Biochemist: We are looking at a nanobody against an anti-sigma factor from Chitinophagaceae, possibly one domain of it. Residue numbers simply count along each chain as shown.
Target: MYNYTPEDLLRFLYHEMNVEDARSLESELSRDWSLREKLAVLKSAQERLNGAMESPRTEVVLNILKYAAATSAQNA
Starting nanobody: QVQLQESGGGLVQAGGSLRLSCAASGRTALLGAMGWFRQAPGKEREFVAAINWDGGSTKYVDSVKGRFTISRDNSKNTVYLEMNSLKPEDTAVYYCGAKFNSSLYDLEPDAFPYWGQGTQVTVSS

A model of the two together, with the target as the first chain:
Amino acid sequence: MYNYTPEDLLRFLYHEMNVEDARSLESELSRDWSLREKLAVLKSAQERLNGAMESPRTEVVLNILKYAAATSAQNA
Amino acid sequence: QVQLQESGGGLVQAGGSLRLSCAASGRTALLGAMGWFRQAPGKEREFVAAINWDGGSTKYVDSVKGRFTISRDNSKNTVYLEMNSLKPEDTAVYYCGAKFNSSLYDLEPDAFPYWGQGTQVTVSS
Repeated sequence: MYNYTPEDLLRFLYHEMNVEDARSLESELSRDWSLREKLAVLKSAQERLNGAMESPRTEVVLNILKYAAATSAQNA
Repeated sequence: QVQLQESGGGLVQAGGSLRLSCAASGRTALLGAMGWFRQAPGKEREFVAAINWDGGSTKYVDSVKGRFTISRDNSKNTVYLEMNSLKPEDTAVYYCGAKFNSSLYDLEPDAFPYWGQGTQVTVSS
């Protein structure tokens, strides 16, 4: 019934969601393949950022900035 | 669709050791934490040990600390429970559970959407 936002999925991944909401999202993820695909995209991005932060390269930082700029322009 | 398969249970004398395995198959890339639970006859399923993928943080119920060790195989989506110095009160069906959230703050059975079928561990005097 819920339409979870990317922000909800990020809070889930970074352990910022309360217990009740996290359990509800756990249950929905187990039933909703589309929601799992959205989580998979964000989890892949999280893993890339974690690797880059140990030894970030200029290319990685520039790509993040380009993505942020493009996303902001599309939300006009 | 995640499937969990426990193995390694059996009959052992008190003071003995067993190693349980739980293999996750299917679409496992999103799993964030896995754990072991046990249920003795006439009792509710209780938490035993858990491990997450975020850094391999672990948590144990107090009654098994120093005797049980949970570990994982990074390449095979498999968790293990090494059980040493086993006691008759460790006798139970041991279940493997898995969830998407890697947090170890909520380890109640209701927080886990995926479960295996269980493996019997019997510790005799």
Where does it sit?

Structural biologist: Mostly on target helices, along Phe12, Val19, Arg23, Glu26, Leu29, Ser30, Arg36 and Leu39, plus His15 in a loop. CDR3 does most of the work: Phe100 is buried among several of these residues, Ser102 and Ser103 reach His15, and Asp106 forms a salt bridge with Arg23. In CDR1, Leu30 covers Arg36, Leu39 and Ala40. All structures and effects here are computed from models and interface scores; none has been measured.

Biochemist: Take Gly32Trp + Asp54Pro + Phe100Leu + Asn101Trp. Gly32 has no steady target contact and Asp54 only grazes His15. Phe100 packs against Phe12, Glu26, Leu29, Ser30 and Arg36, and Asn101 against Phe12; both make backbone hydrogen bonds to Glu26.

Structural biologist: This mutant is predicted to be strongly deleterious, so the baseline stays. The model gives no reliable placement, hence no new contacts to read. Losing the aromatic ring at 100 may contribute, but four mutations came together and none can be singled out.

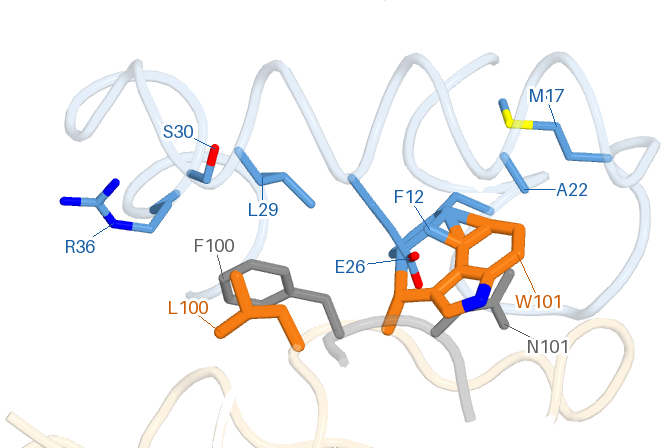
Close-up of Asn101Trp and Phe100Leu, old side chains gray, new ones orange, and target residues Phe12, Met17, Ala22, Glu26, Leu29, Ser30 and Arg36 blue. Only one of the repeated predictions is pictured each time, with dashes for its possible hydrogen bonds; the discussion ignores those that don't recur across predictions.

Biochemist: Next, Lys99Arg in CDR3. Lys99 makes only slight contact with Glu26.

Structural biologist: The predicted effect is positive, and Arg99 joins the baseline. It now packs against Glu26, while Tyr105 gains contact with Val19 and Ala111 with Arg23. Arginine keeps the positive charge and is larger, which probably suits the acidic Glu26.

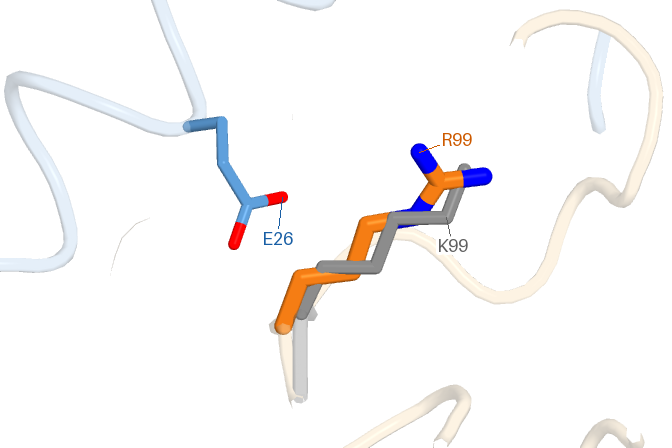
Close-up of Lys99Arg beside target residue Glu26.

Biochemist: What about Phe100Lys alone? Phe100 still has its packing and its backbone hydrogen bond to Glu26.

Structural biologist: It is predicted to destabilize the complex severely, and the baseline is unchanged. No trustworthy pose emerges. Lysine might have paired with Glu26, but it brings no aromatic surface for Phe12 and Leu29, a likely reason for the loss.

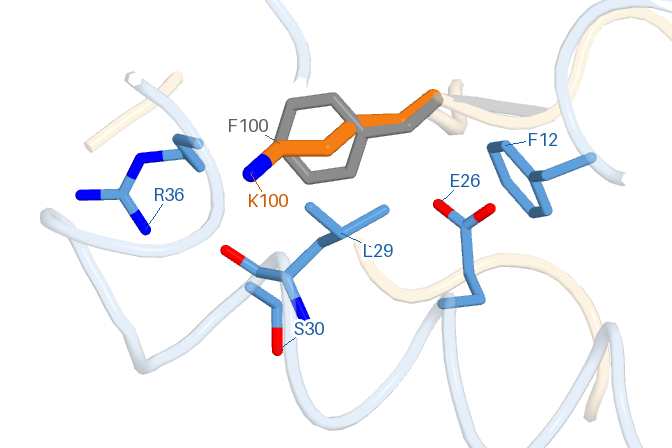
Close-up of Phe100Lys, laid onto the baseline's pose, with target residues Phe12, Glu26, Leu29, Ser30 and Arg36.

Biochemist: And the opposite charge, Phe100Glu, replacing the same buried ring?

Structural biologist: Predicted affinity decreases sharply, so this mutant is dropped. Again the modelled interface cannot be trusted. Glutamate also lacks the ring, and its negative charge would sit near Glu26, which probably makes matters worse.

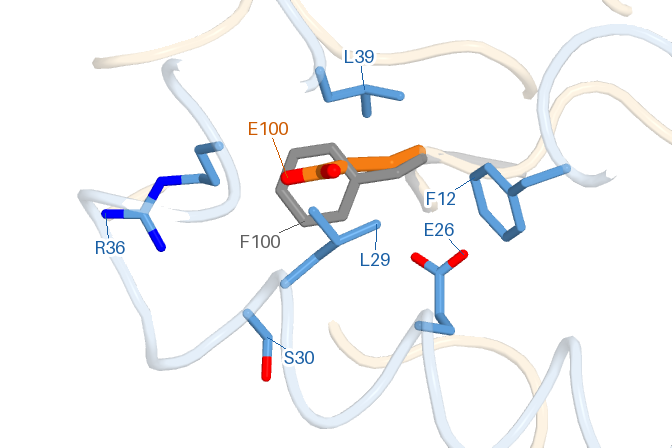
Close-up of Phe100Glu, laid onto the baseline's pose, with target residues Phe12, Glu26, Leu29, Ser30, Arg36 and Leu39.

Biochemist: Now the neighbor, with Asn101Tyr. Asn101 packs against Phe12 and has a backbone hydrogen bond to Glu26.

Structural biologist: The predicted effect is strongly negative, and Asn101 stays. Oddly, Tyr101 touches more: Phe12, His15 and Ala22, with a side-chain hydrogen bond to the backbone of Met17, and the backbone bond to Glu26 survives. The contacts do not explain the result.

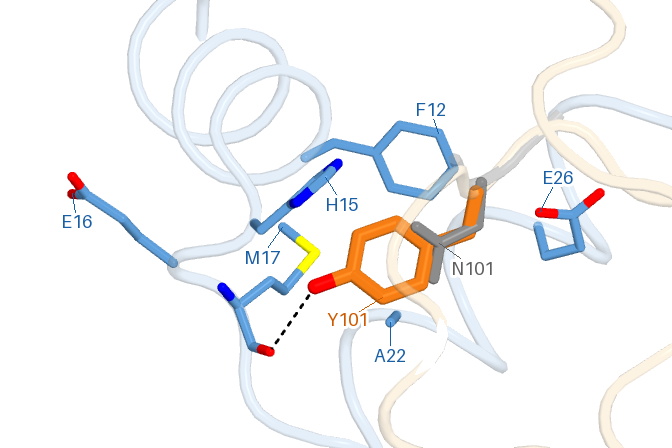
Close-up of Asn101Tyr with target residues Phe12, His15, Glu16, Met17, Ala22 and Glu26.

Biochemist: Consider Ser103Asp. Ser103 packs against His15 and hydrogen-bonds to it through its backbone.

Structural biologist: This one is predicted to be neutral, and the baseline keeps serine. Asp103 retains both contacts. Since the hydrogen bond comes from the backbone, the side chain probably matters less here.

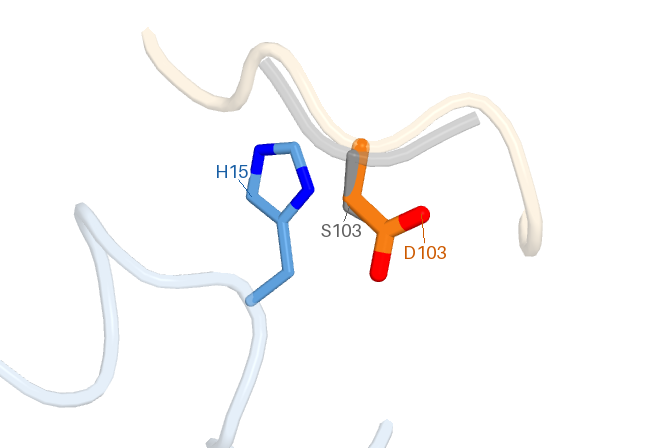
Close-up of Ser103Asp with target residue His15.

Biochemist: Back to 100, with Phe100Pro in place of the ring packed among Phe12, Glu26, Leu29, Ser30 and Arg36.

Structural biologist: Proline is predicted to be highly deleterious, and Phe100 remains. The model does not commit to a binding pose. Proline is nonpolar but smaller and not aromatic, so it probably cannot fill the space phenylalanine occupies.

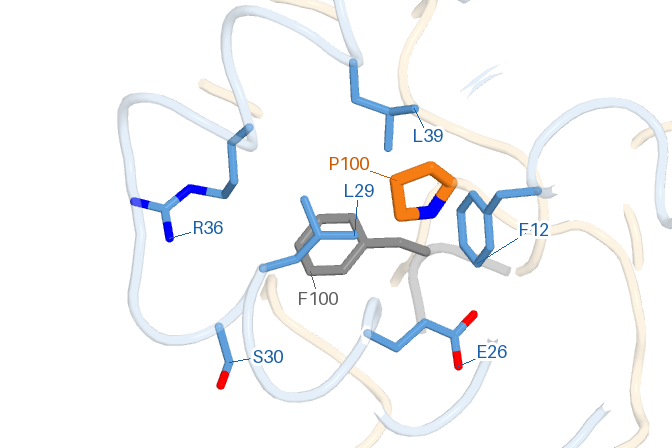
Close-up of Phe100Pro with target residues Phe12, Glu26, Leu29, Ser30, Arg36 and Leu39.

Biochemist: Then Ala29Phe + Arg99Leu + Ser102Tyr + Tyr105Arg. Ala29 just reaches Lys43, Arg99 packs against Glu26, Ser102 hydrogen-bonds to His15, and Tyr105 packs against Val19.

Structural biologist: Together they are predicted to destabilize the complex by a wide margin; the baseline holds. The new arrangement is too uncertain to interpret. Removing the positive charge facing Glu26 could hurt, but the blame cannot be divided among the four.

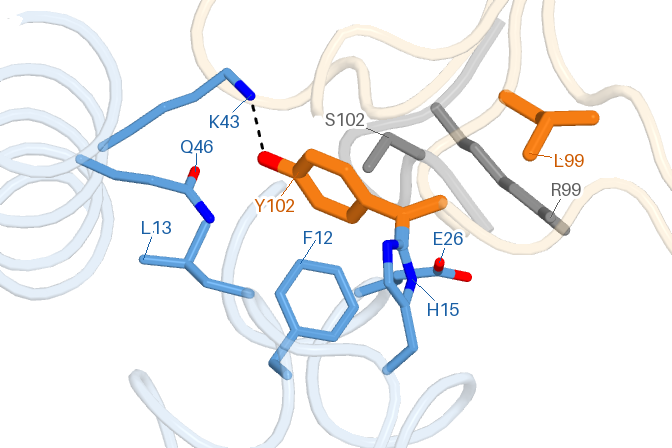
Close-up of Ser102Tyr and Arg99Leu with target residues Phe12, Leu13, His15, Glu26, Lys43 and Gln46.

Biochemist: Ser102Ile tests that serine, and its hydrogen bond to His15, by itself.

Structural biologist: Predicted affinity falls heavily, and Ser102 is kept. No dependable interface is modelled. Isoleucine's side chain cannot hydrogen-bond, so losing the link to His15 is a plausible cause.

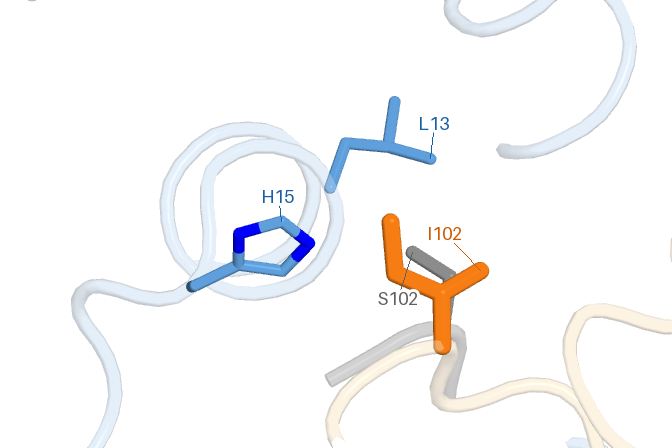
Close-up of Ser102Ile with target residues Leu13 and His15.

Biochemist: Over to CDR2, with Trp53Leu. Trp53 has no steady contact with the target.

Structural biologist: The mutant is predicted to be beneficial, and Leu53 enters the baseline. Leucine makes no steady contact either, so the interface offers no explanation for the gain.

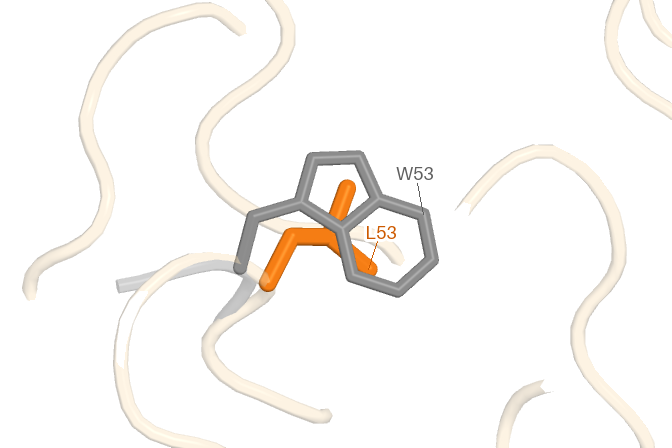
Close-up of Trp53Leu, with no target residue close enough to be drawn.

Biochemist: The next mutant combines Phe100Tyr + Ser103Ala + Tyr105Val + Pro113Thr. Phe100 and Ser103 have their earlier contacts, Tyr105 packs against Val19, and Pro113 against Glu26 and Ser30.

Structural biologist: The combination is predicted to stabilize the complex, and all four mutations are carried forward. Tyr100 keeps the backbone bond to Glu26 and all the packing except Ser30. Ala103 holds His15 as serine did, and Thr113 hydrogen-bonds to Glu26. Val105 loses Val19, and Ala111 no longer packs against Arg23. A polar threonine beside Glu26 may help, but the gain belongs to the set.

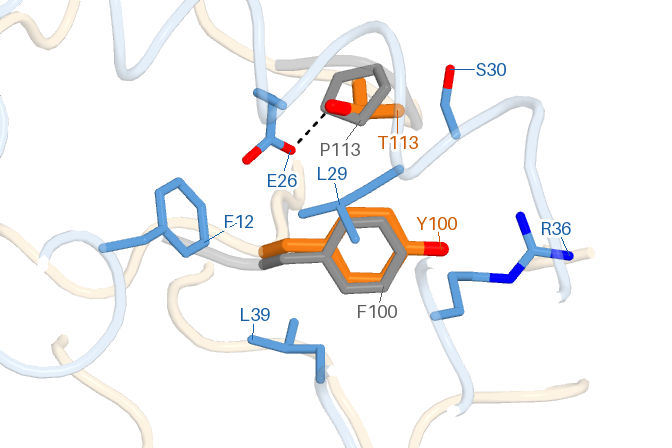
Close-up of Phe100Tyr and Pro113Thr with target residues Phe12, Glu26, Leu29, Ser30, Arg36 and Leu39.

Biochemist: From there, Arg27Tyr + Gly32Ala + Tyr100Phe + Ala111Leu. Arg27 lightly touches Glu37, Gly32 Lys43, and Ala111 Arg23 and Glu26. Tyr100 is packed against Phe12, Glu26, Leu29 and Arg36, with its backbone bond to Glu26.

Structural biologist: The predicted effect is strongly negative, so none is adopted. The model finds no convincing pose. Phenylalanine served at 100 in earlier baselines, so it is unlikely to be the whole problem, but the culprit is not isolated.

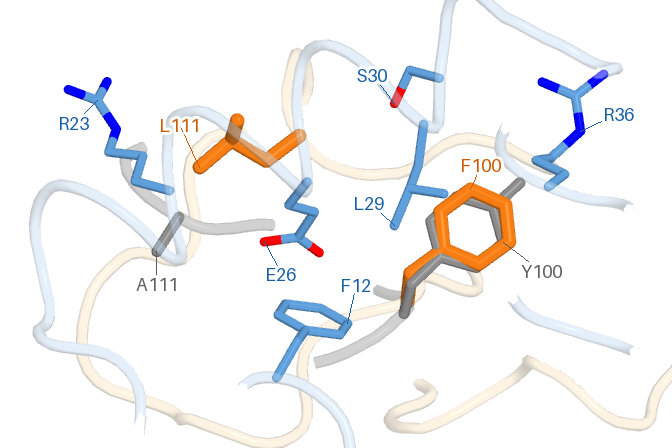
Close-up of Tyr100Phe and Ala111Leu with target residues Phe12, Arg23, Glu26, Leu29, Ser30 and Arg36.

Biochemist: Arg27Asp reverses a charge in CDR1, where Arg27 has only that light contact with Glu37.

Structural biologist: It is predicted to make little difference, and Arg27 stays. Asp27 lightly touches Arg36 instead. Each residue lies near an opposite charge, and both contacts are slight, which may be why the swap is tolerated.

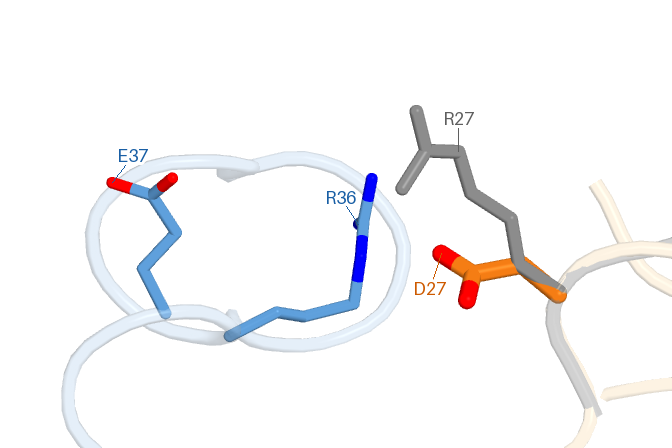
Close-up of Arg27Asp with target residues Arg36 and Glu37.

Biochemist: Asp110Gln removes a negative charge from CDR3. Asp110 makes marginal contact with Arg23.

Structural biologist: Predicted affinity is essentially unchanged, and the baseline keeps Asp110. Gln110 touches Arg23 just as lightly, while Ala111 regains packing there. With so slight a contact, the lost charge probably counts for little.

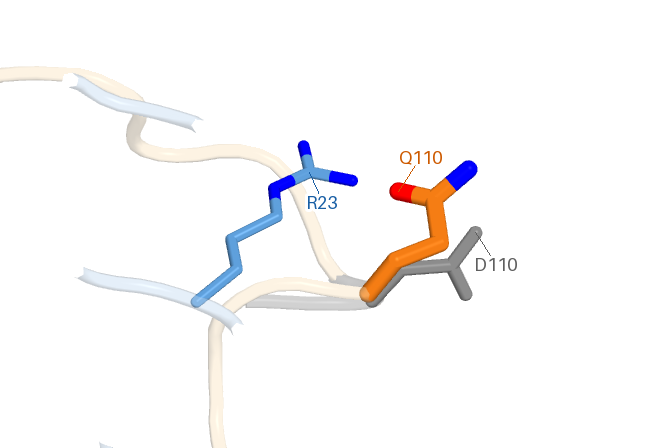
Close-up of Asp110Gln with target residue Arg23.

Biochemist: Now Arg27Asp + Leu30Ser + Tyr100Ile + Ala111Ser. Arg27 and Ala111 make their slight contacts, Leu30 packs against Arg36, Leu39, Ala40 and Lys43, and Tyr100 has its packing and backbone bond.

Structural biologist: This mutant is predicted to be severely deleterious and is set aside. The modelled placement is not credible. Arg27Asp was neutral alone, so suspicion shifts to the other three; losing greasy surface at 30 or the ring at 100 would fit, though neither is isolated.

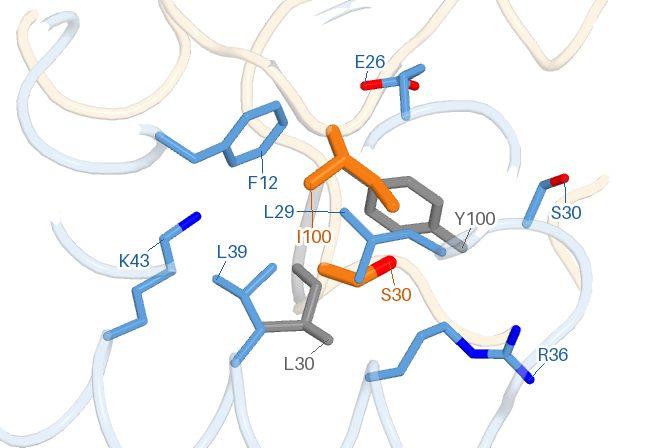
Close-up of Tyr100Ile and Leu30Ser, laid onto the baseline's pose, with target residues Phe12, Glu26, Leu29, Ser30, Arg36, Leu39 and Lys43.

Biochemist: Gly32Lys + Asp54Ser + Ser102Asn + Asp106Phe comes next. Gly32 skims Lys43, Asp54 has a salt bridge with Lys43, Ser102 hydrogen-bonds to His15, and Asp106 packs against Val19 and pairs with Arg23.

Structural biologist: It is predicted to destabilize the complex greatly, leaving the baseline alone. No pose can be relied on. Two acidic partners for target lysine and arginine are gone, a likely contributor, but the four effects remain entangled.

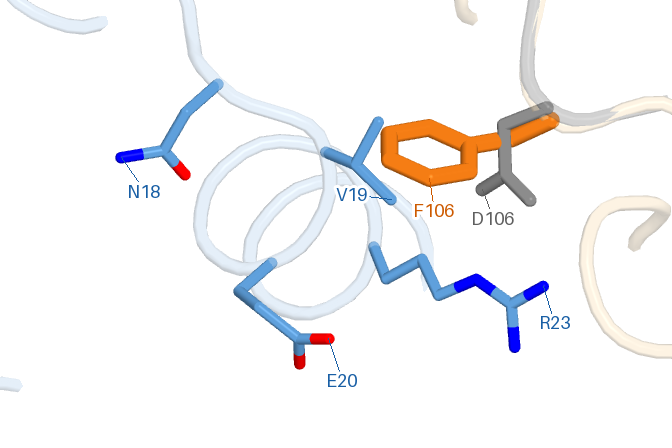
Close-up of Asp106Phe, laid onto the baseline's pose, with target residues Asn18, Val19, Glu20 and Arg23.

Biochemist: Ala111Ile enlarges a small residue that only brushes Arg23 and Glu26.

Structural biologist: The predicted effect is markedly negative, and alanine stays. Ile111 actually packs against both residues, so extra contact is no benefit here. Its added bulk may disturb the surrounding fit, though the contacts do not show that directly.

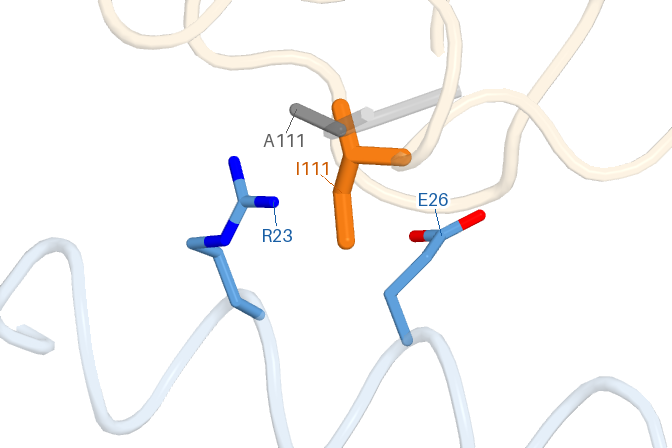
Close-up of Ala111Ile with target residues Arg23 and Glu26.

Biochemist: Finally, Asn101Ile, at the asparagine that packs against Phe12 and holds Glu26 through its backbone.

Structural biologist: Predicted affinity decreases substantially, and Asn101 remains. Ile101 keeps those contacts and adds Ala22 and Glu26 packing. Elsewhere, however, Leu31 loses its backbone hydrogen bond to Lys43, Arg99 its packing on Glu26, and Tyr100 its packing on Arg36. Those losses probably outweigh the local gain.

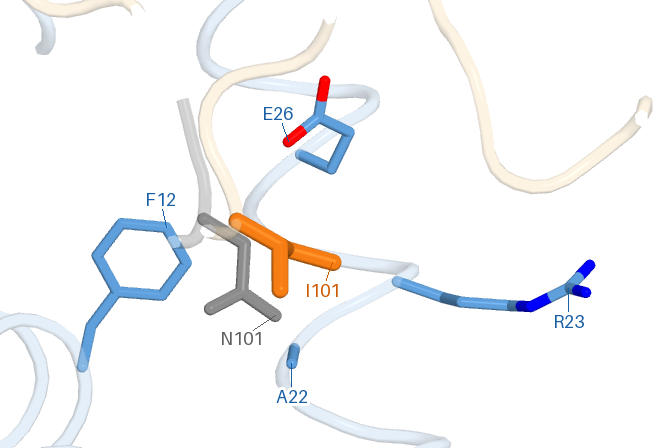
Close-up of Asn101Ile with target residues Phe12, Ala22, Arg23 and Glu26.

Biochemist: So which design stands at the end?

Structural biologist: The baseline with Trp53Leu, Lys99Arg, Phe100Tyr, Ser103Ala, Tyr105Val and Pro113Thr. It is predicted to be far better than the starting nanobody, with a confidently modelled interface.
Final nanobody: QVQLQESGGGLVQAGGSLRLSCAASGRTALLGAMGWFRQAPGKEREFVAAINLDGGSTKYVDSVKGRFTISRDNSKNTVYLEMNSLKPEDTAVYYCGARYNSALVDLEPDAFTYWGQGTQVTVSS

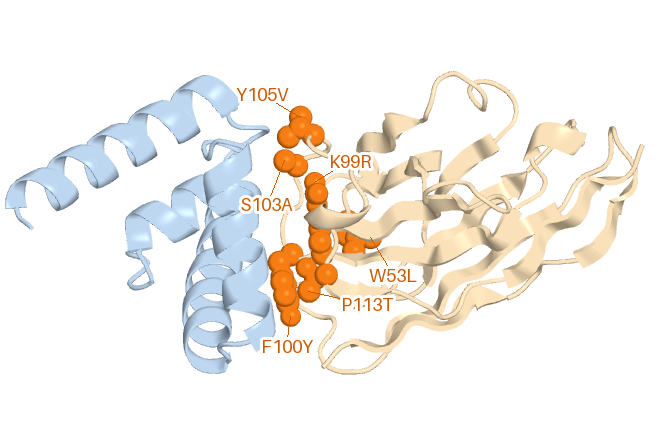
The whole final complex, target pale blue and nanobody pale orange, with side chains that differ from the start as orange spheres.

Biochemist: What does this target want from a binder?

Structural biologist: The predictions favor a large aromatic at 100, against Phe12, Leu29, Glu26 and Arg36. Tyrosine and phenylalanine both appear in successful baselines, but their ranking is not isolated; lysine, glutamate and proline each fail alone. Next to it, Asn101 is best left alone, since tyrosine and isoleucine both fail despite touching more.

Around Glu26, arginine is favored over lysine at 99, and threonine at 113 is promising but came in a group. Ser102 should keep its hydrogen bond to His15; isoleucine fails there. Position 103 is more forgiving, because its backbone makes the hydrogen bond.

Asp106 facing Arg23, Asp54 facing Lys43 and Leu30 over Arg36 and Leu39 look worth keeping, though their replacements were tested only in groups. Position 111 favors a small alanine over isoleucine. Positions 27 and 110 tolerate the single changes tried, and Leu53 is favored for reasons the contacts do not reveal. Above all, avoid charge at 100, and do not assume that more contact means a better predicted complex.